Substitutions in a minibinder against a DUF1902 domain-containing protein

The target was a DUF1902 domain-containing protein from an unclassified Afifella.

Target sequence: MTESSTHSIEITADWDPEARVWVAVSEDVPGLVVEARSVDTLVAEIEALIPQLLRANGHHSDAPAGIEYHLTAHVRSTLSAAA

Starting binder sequence: SEEEEIKEEINRAIAQFLLALITKLVKRAKSRKEFRKLFEINKMIVELLTKEEDDEEEIKKVVKELIEVMKGFPPEVVEEVLEEALEEEAKRAQ

This is the structural model for those sequences.
Amino acid sequence: MTESSTHSIEITADWDPEARVWVAVSEDVPGLVVEARSVDTLVAEIEALIPQLLRANGHHSDAPAGIEYHLTAHVRSTLSAAA
Amino acid sequence: SEEEEIKEEINRAIAQFLLALITKLVKRAKSRKEFRKLFEINKMIVELLTKEEDDEEEIKKVVKELIEVMKGFPPEVVEEVLEEALEEEAKRAQ
Repeated sequence: MTESSTHSIEITADWDPEARVWVAVSEDVPGLVVEARSVDTLVAEIEALIPQLLRANGHHSDAPAGIEYHLTAHVRSTLSAAA
Repeated sequence: SEEEEIKEEINRAIAQFLLALITKLVKRAKSRKEFRKLFEINKMIVELLTKEEDDEEEIKKVVKELIEVMKGFPPEVVEEVLEEALEEEAKRAQ
């Protein structure tokens, strides 16, 4: 009953201004915790990790291509230089 | 042997549960220090899942370290995260 074409992996990335890195986490893929200095590097690492983590979590795929993920990036900041 | 196969299945299930737990705790981390500890423990668990050698001492060390990190979280957060991870494992087993 589980068909890979009917679900997608949700990944959220938050900018950490102190460490100056993006941190990406997904509850859909246990163990997906990634940090990178740029979005390009972040995406590359995510795409390398997802197949490995799915295998480590016992997933078997008859259709290995077409894994869909959605990456949403957030930056939260406060303009408080006048404080 | 059958005993070794059962131990491997149990260890794999435990490691998978710990990964789910850590992923949820990372989103609740209050400081960079807490995040770094969880990040390193996460990497250790992923390595355990990919190694062929069973190291009971390494597994016990990882669990002990995670418990120590969890003591730094509010008890209600730990309870919520544990419930969420257990519910996800129950759905996965169906």

All structures and binding effects described here were computed, and only experiments could confirm them.

1. The binder substitutions L19R, K24R and K27R together greatly reduced predicted binding. L19 had rested against target P30 and G31, while both lysines formed salt bridges with target E27. The variant could not be placed reliably on the target. Since arginine preserves the charge of lysine, the likeliest cause was the new charge at the nonpolar site of L19.

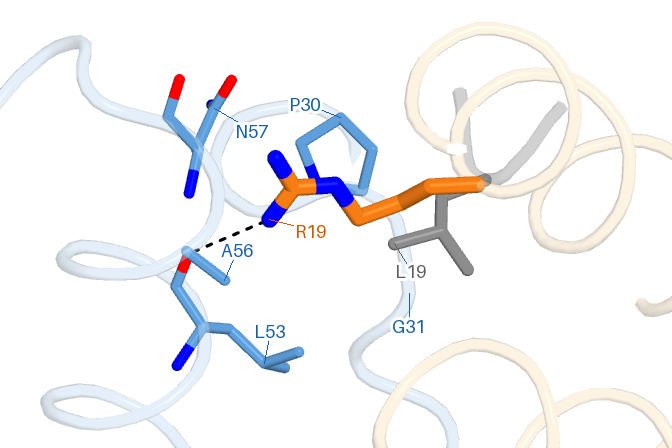
L19R near target P30, G31, L53, A56 and N57, with the old side chain gray, the new one orange and target residues blue. Here and below, any dashes link polar atoms that lie close in one sampled model; some don't hold up in repeat predictions, and the text doesn't count them.

2. A20T, T23V and V26A, all in the binder's first helix, were expected to reduce affinity. T20 only grazed target P30, against which alanine had sat. V23 gave up threonine's hydrogen bond to the target G31 backbone but touched target E27, P30 and G31. A26 lost valine's contact with target V33 and scarcely reached V25. Looser packing at positions 20 and 26 may have been responsible.

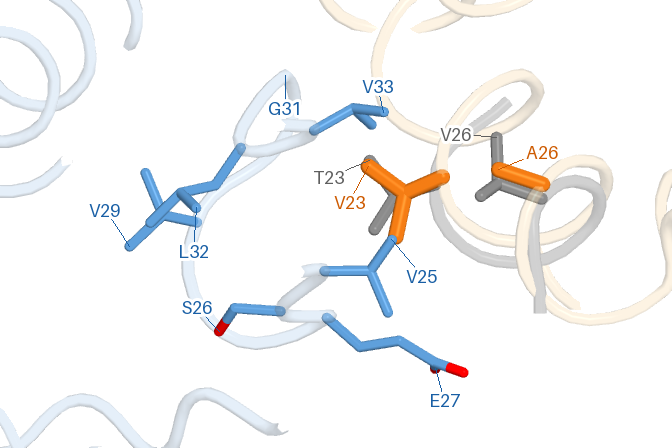
T23V and V26A beside target V25, E27, G31 and V33.

3. Predicted binding fell with K24Y and R32H. Y24 made no lasting target contact in place of lysine's salt bridge with target E27. H32, in the second helix, still touched target A19 but lacked arginine's salt bridge with target E35. Although binder F35 gained contact with E35, removing positive charges from an acidic surface probably cost more.

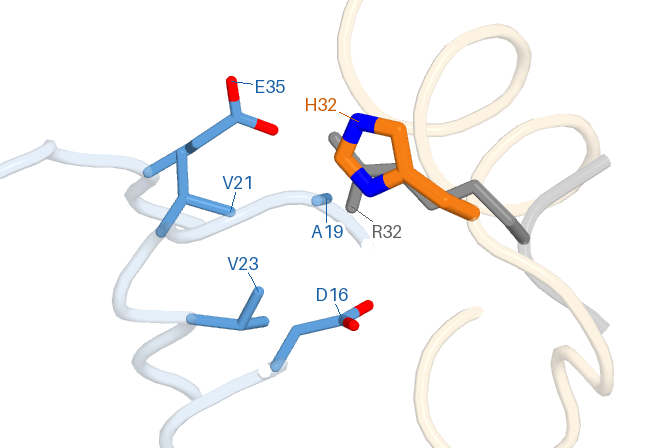
R32H with target D16, A19 and E35.

4. K24R, F39M and L49M left predicted binding essentially unchanged. R24 preserved the salt bridge with target E27. M39 lay against target V33 and V34 instead of V33 and E35, and M49 reached target N57 as well as A56. Binder Q16 moved its hydrogen bond from the target A56 backbone to N57, while binder T23 lost its bond to G31 and K27 its close packing against E27. These conservative substitutions appeared tolerable as a set, but the starting design was retained.

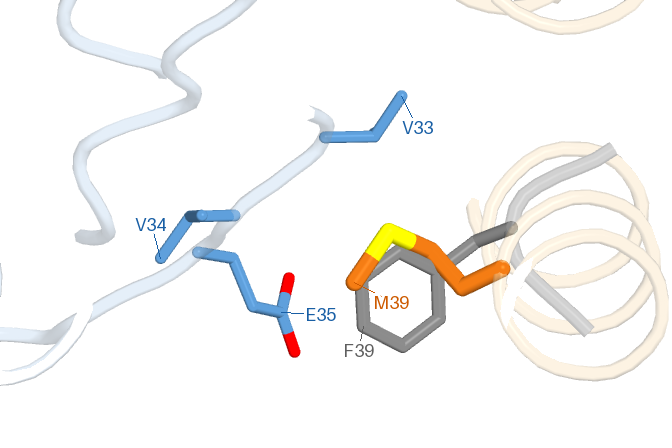
F39M against target V33, V34 and E35.

5. Combining V26Q with R92E was expected to reduce affinity sharply. V26 had contacted target V33, whereas R92, in the fourth helix, had only brushed target P30 and H59. No dependable bound structure emerged. A polar amide may have suited the valine patch poorly, and an added negative charge may have been unwelcome near an acidic target.

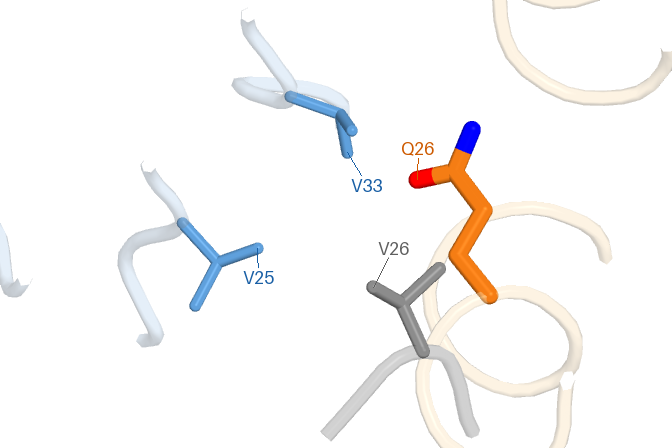
V26Q near target V25 and V33.

6. With T23I and F39L, predicted binding was reduced. I23 touched target V33 but had neither threonine's contact with E27 nor its hydrogen bond to the G31 backbone. L39 kept target V33 but fell short of E35, and binder Q16 no longer lay against target N57. Both substitutions plausibly worsened the fit, though their effects were not separated.

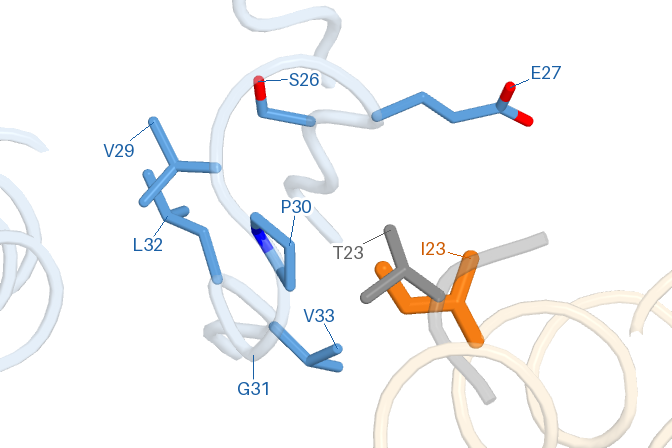
T23I among target E27, P30, G31 and V33.

7. A large drop in predicted binding followed R32A, F35M and L49F. A32 lost both the contact with target A19 and the salt bridge with E35. M35 retained target V23 but not V33, and F49 hardly reached target A56, which binder T50 now touched. Binder Q16 and T23 also lost their hydrogen bonds to the target backbone. As in trial 3, the missing arginine may have contributed.

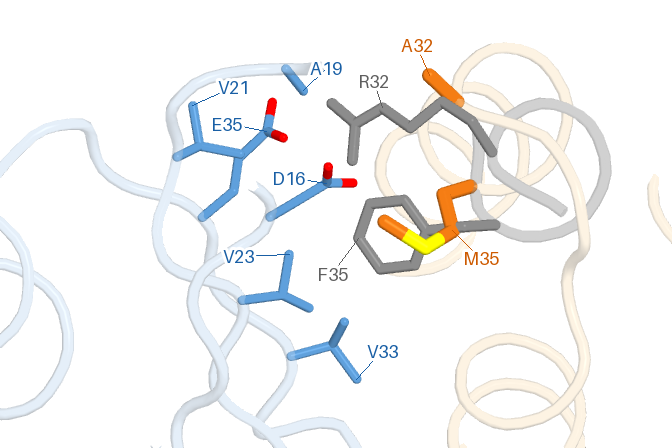
F35M and R32A facing target D16, A19, V23, V33 and E35.

8. Q16H and F35V lowered the expected affinity. H16 kept glutamine's interactions with target N57 and the A56 backbone and added a hydrogen bond to N57. V35 touched target V23 but no longer V33. The likelier liability was therefore valine, which offered less surface than phenylalanine and no polar interaction in exchange.

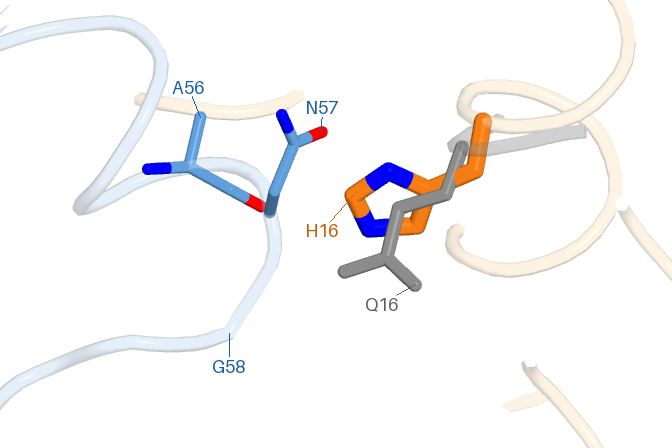
Q16H beside target A56, N57 and G58.

9. The pair L19F and F39I reduced predicted binding. Each kept its target partners: P30 and G31 for position 19, V33 and E35 for position 39. Elsewhere, binder R12 gained contact with target N57, but binder Q16 lost its hydrogen bond to A56 and F35 lost contact with V33. The altered shapes may have shifted the binder slightly despite their similar hydrophobicity.

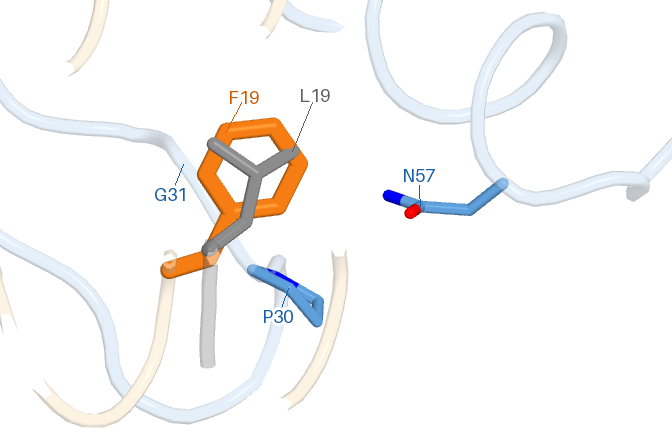
L19F near target P30, G31 and N57.

10. R36Q and V46I, both in the second helix, improved predicted binding. Q36 gave up arginine's salt bridge with target E35 and made no persistent contact, while I46 met target L53 as valine had. The contacts did not explain the gain, although the larger isoleucine may have filled the hydrophobic site better, and binder R32 still paired with E35. This became the best design so far, and both substitutions were carried forward.

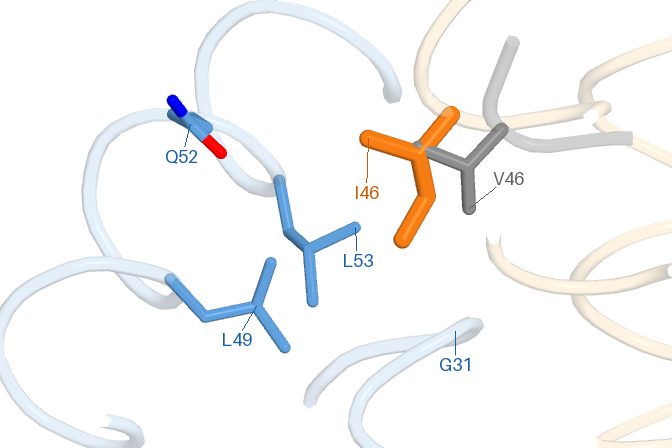
V46I with target G31, L49, Q52 and L53.

11. Relative to that design, V26A, F35L and L49Y were expected to reduce affinity greatly. A26 still touched target V33, and Y49 still touched A56. L35 retained target V23 but lost V33, and binder Q16 gained a hydrogen bond to the target N57 backbone. Shrinking two side chains over the same valine patch may have left it poorly covered, though these modest contact changes did not fully explain the loss.

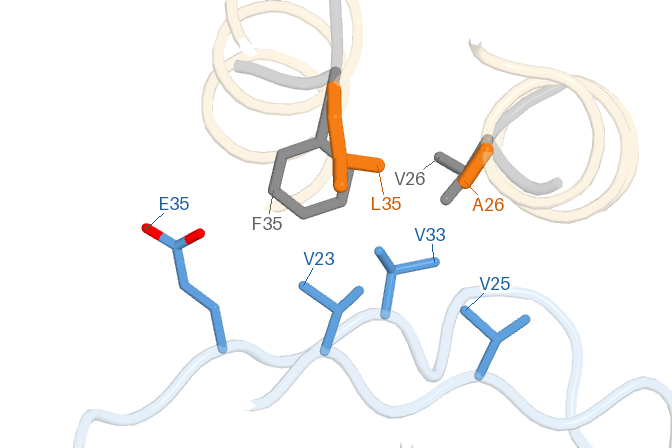
F35L and V26A over target V23, V25, V33 and E35.

12. Predicted binding was far weaker with Q16H, K27H and N42Y. Q16 had engaged target A56 and N57, K27 had touched target V25 and paired with E27, and N42 had hydrogen-bonded to the target G31 backbone. The variant's position on the target was uncertain. Because H16 had kept its contacts in trial 8, suspicion fell on the other substitutions, particularly a bulky tyrosine so near the target backbone.

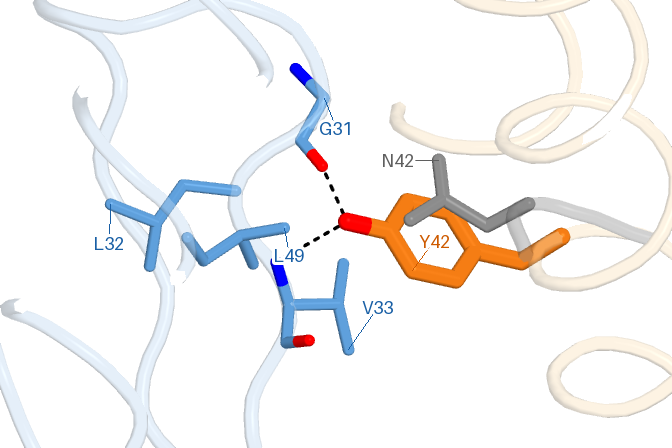
N42Y near target G31, L32, V33 and L49.

13. L19E with F35A also cut predicted binding severely. Leucine had covered target P30 and G31, and phenylalanine had spanned target V23 and V33. No trustworthy complex was obtained. Together with trial 1, this suggested that position 19 disfavored charge of either sign, although removing the ring at position 35 could also have been responsible.

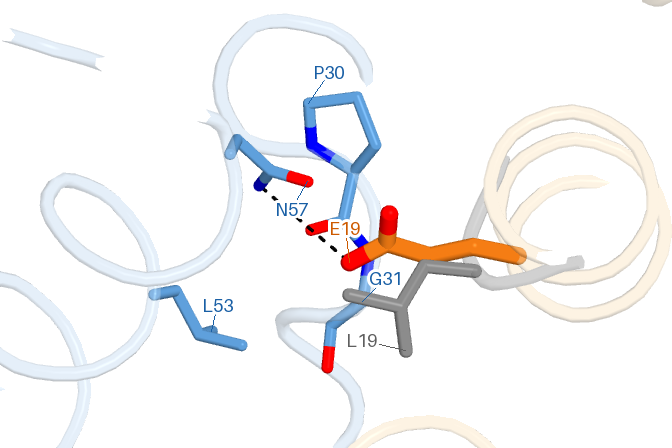
L19E near target P30, G31, L53 and N57.

14. F39W, N42H and R92F were expected to lower affinity substantially. In the best design so far, F39 lay along target V33, V34 and E35, N42 bonded to the target G31 backbone, and R92 hydrogen-bonded to target N57. The modelled placement was again unreliable. Larger rings at positions 39 and 42 may have crowded the target surface, and phenylalanine could not replace arginine's side-chain hydrogen bond.

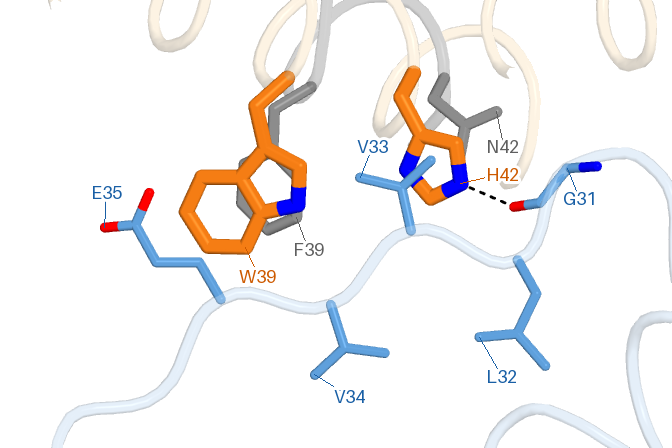
F39W and N42H beside target G31, V33, V34 and E35.

15. T23V, F35R and K43R were expected to enhance affinity. V23 traded threonine's hydrogen bond to target G31 for contacts with E27, P30, G31 and V33. R35 lost target V33 but kept V23 and formed salt bridges with D16 and E35. Position 43 made no stable contact before or after. Binder L19 gained a backbone hydrogen bond with target G31, binder V26 reached V25, and N42 reached V33, while Q16 lost its bond to A56 and F39 lost V34. Arginine probably suited position 35 because its stem covered valine while its tip reached the acids. Since T23V had also appeared in the unfavorable trial 2, its own contribution remained unclear. All three substitutions were carried forward into the new best design so far.

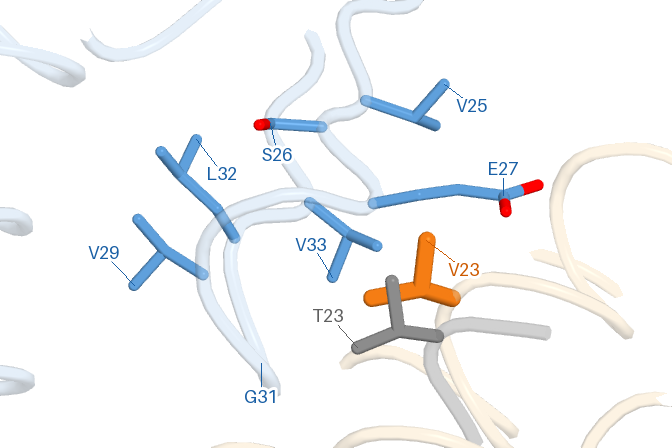
T23V among target V25, E27, G31 and V33.

16. Predicted binding was about the same after I10T, N42D and E88D, which were not retained. Position 10 stayed clear of the target, and D88, like glutamate, sat near the similarly charged target E27. D42 lost the hydrogen bond to target G31 but still touched G31 and V33, and binder F39 regained target V34. Compared with trials 12 and 14, this suggested that size mattered more than hydrogen bonding at position 42.

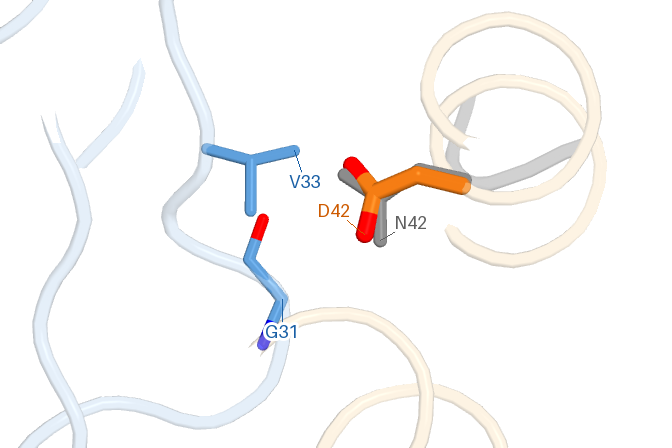
N42D against target G31 and V33.

17. V26A, V77D and A93L markedly reduced predicted binding. A26 lost target V25 and only grazed V33, although binder F39 gained contact with target V34. Positions 77 and 93, in the fourth helix, had no sustained target contact in either design. The smaller side chain at position 26 was again a plausible cause, but D77 might also have disturbed the binder's own fold.

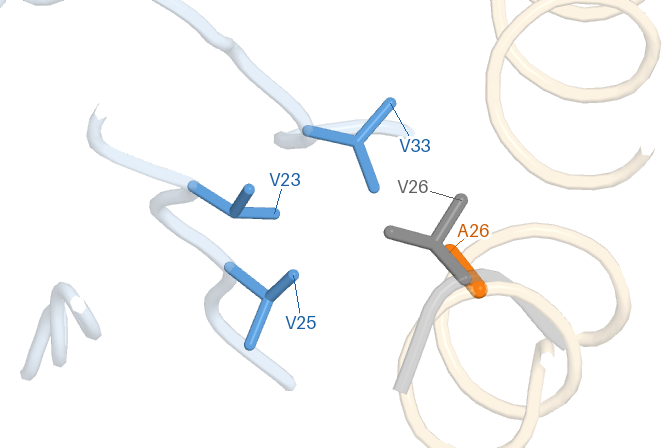
V26A facing target V23, V25 and V33.

18. K27M, E47A and E88D made no appreciable difference to predicted binding and were not kept. M27 lost the salt bridge with target E27 but still lay against V25 and E27, suggesting that lysine's hydrocarbon stem supplied much of its value. Position 47 remained out of contact, and D88 stayed near target E27. Binder Q16 gained a hydrogen bond to the target N57 backbone, while T50 lost contact with A56.

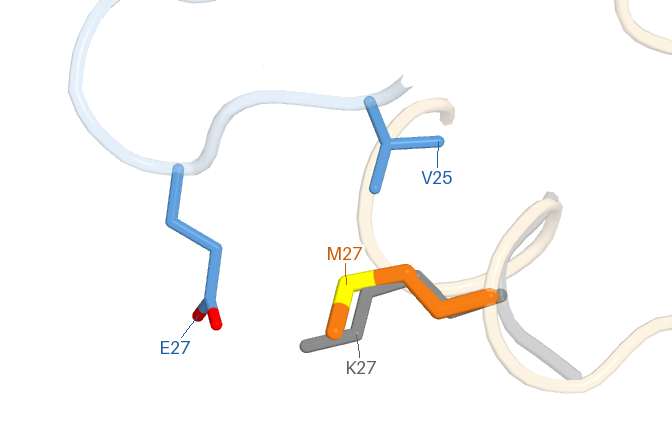
K27M beside target V25 and E27.

The best design overall came from trial 15 and carried T23V, F35R, R36Q, K43R and V46I. Its predicted binding was improved over the start, and its interface was modelled with confidence.

Final binder sequence: SEEEEIKEEINRAIAQFLLALIVKLVKRAKSRKERQKLFEINRMIIELLTKEEDDEEEIKKVVKELIEVMKGFPPEVVEEVLEEALEEEAKRAQ

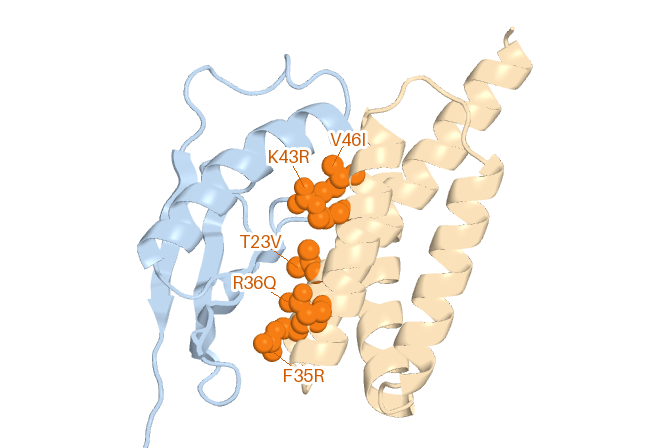
The final complex, with the target pale blue, the binder pale orange and side chains that differ from the start shown as orange spheres.

Because substitutions were always combined, preferences at single positions remained inferences. The predictions favored a nonpolar center, with binder L19, A20 and V23 against the target loop at P30 and G31, V26 over target V25 and V33, and phenylalanine or perhaps methionine at position 39. Position 42 appeared to need a compact side chain beside target G31. On the target helix, binder I46 met L53, and binder L49 and T50 met A56.

Around this center, the predictions favored positive charges: lysine or arginine at binder position 24 for target E27, R32 for target E35, and R35 for target D16 and E35. A long side chain seemed sufficient at position 27, and the salt bridge from position 36 was dispensable. The predictions argued against charge at position 19, alanine or glutamine at 26, smaller nonpolar residues at 35, and aromatic rings at 42 or 49.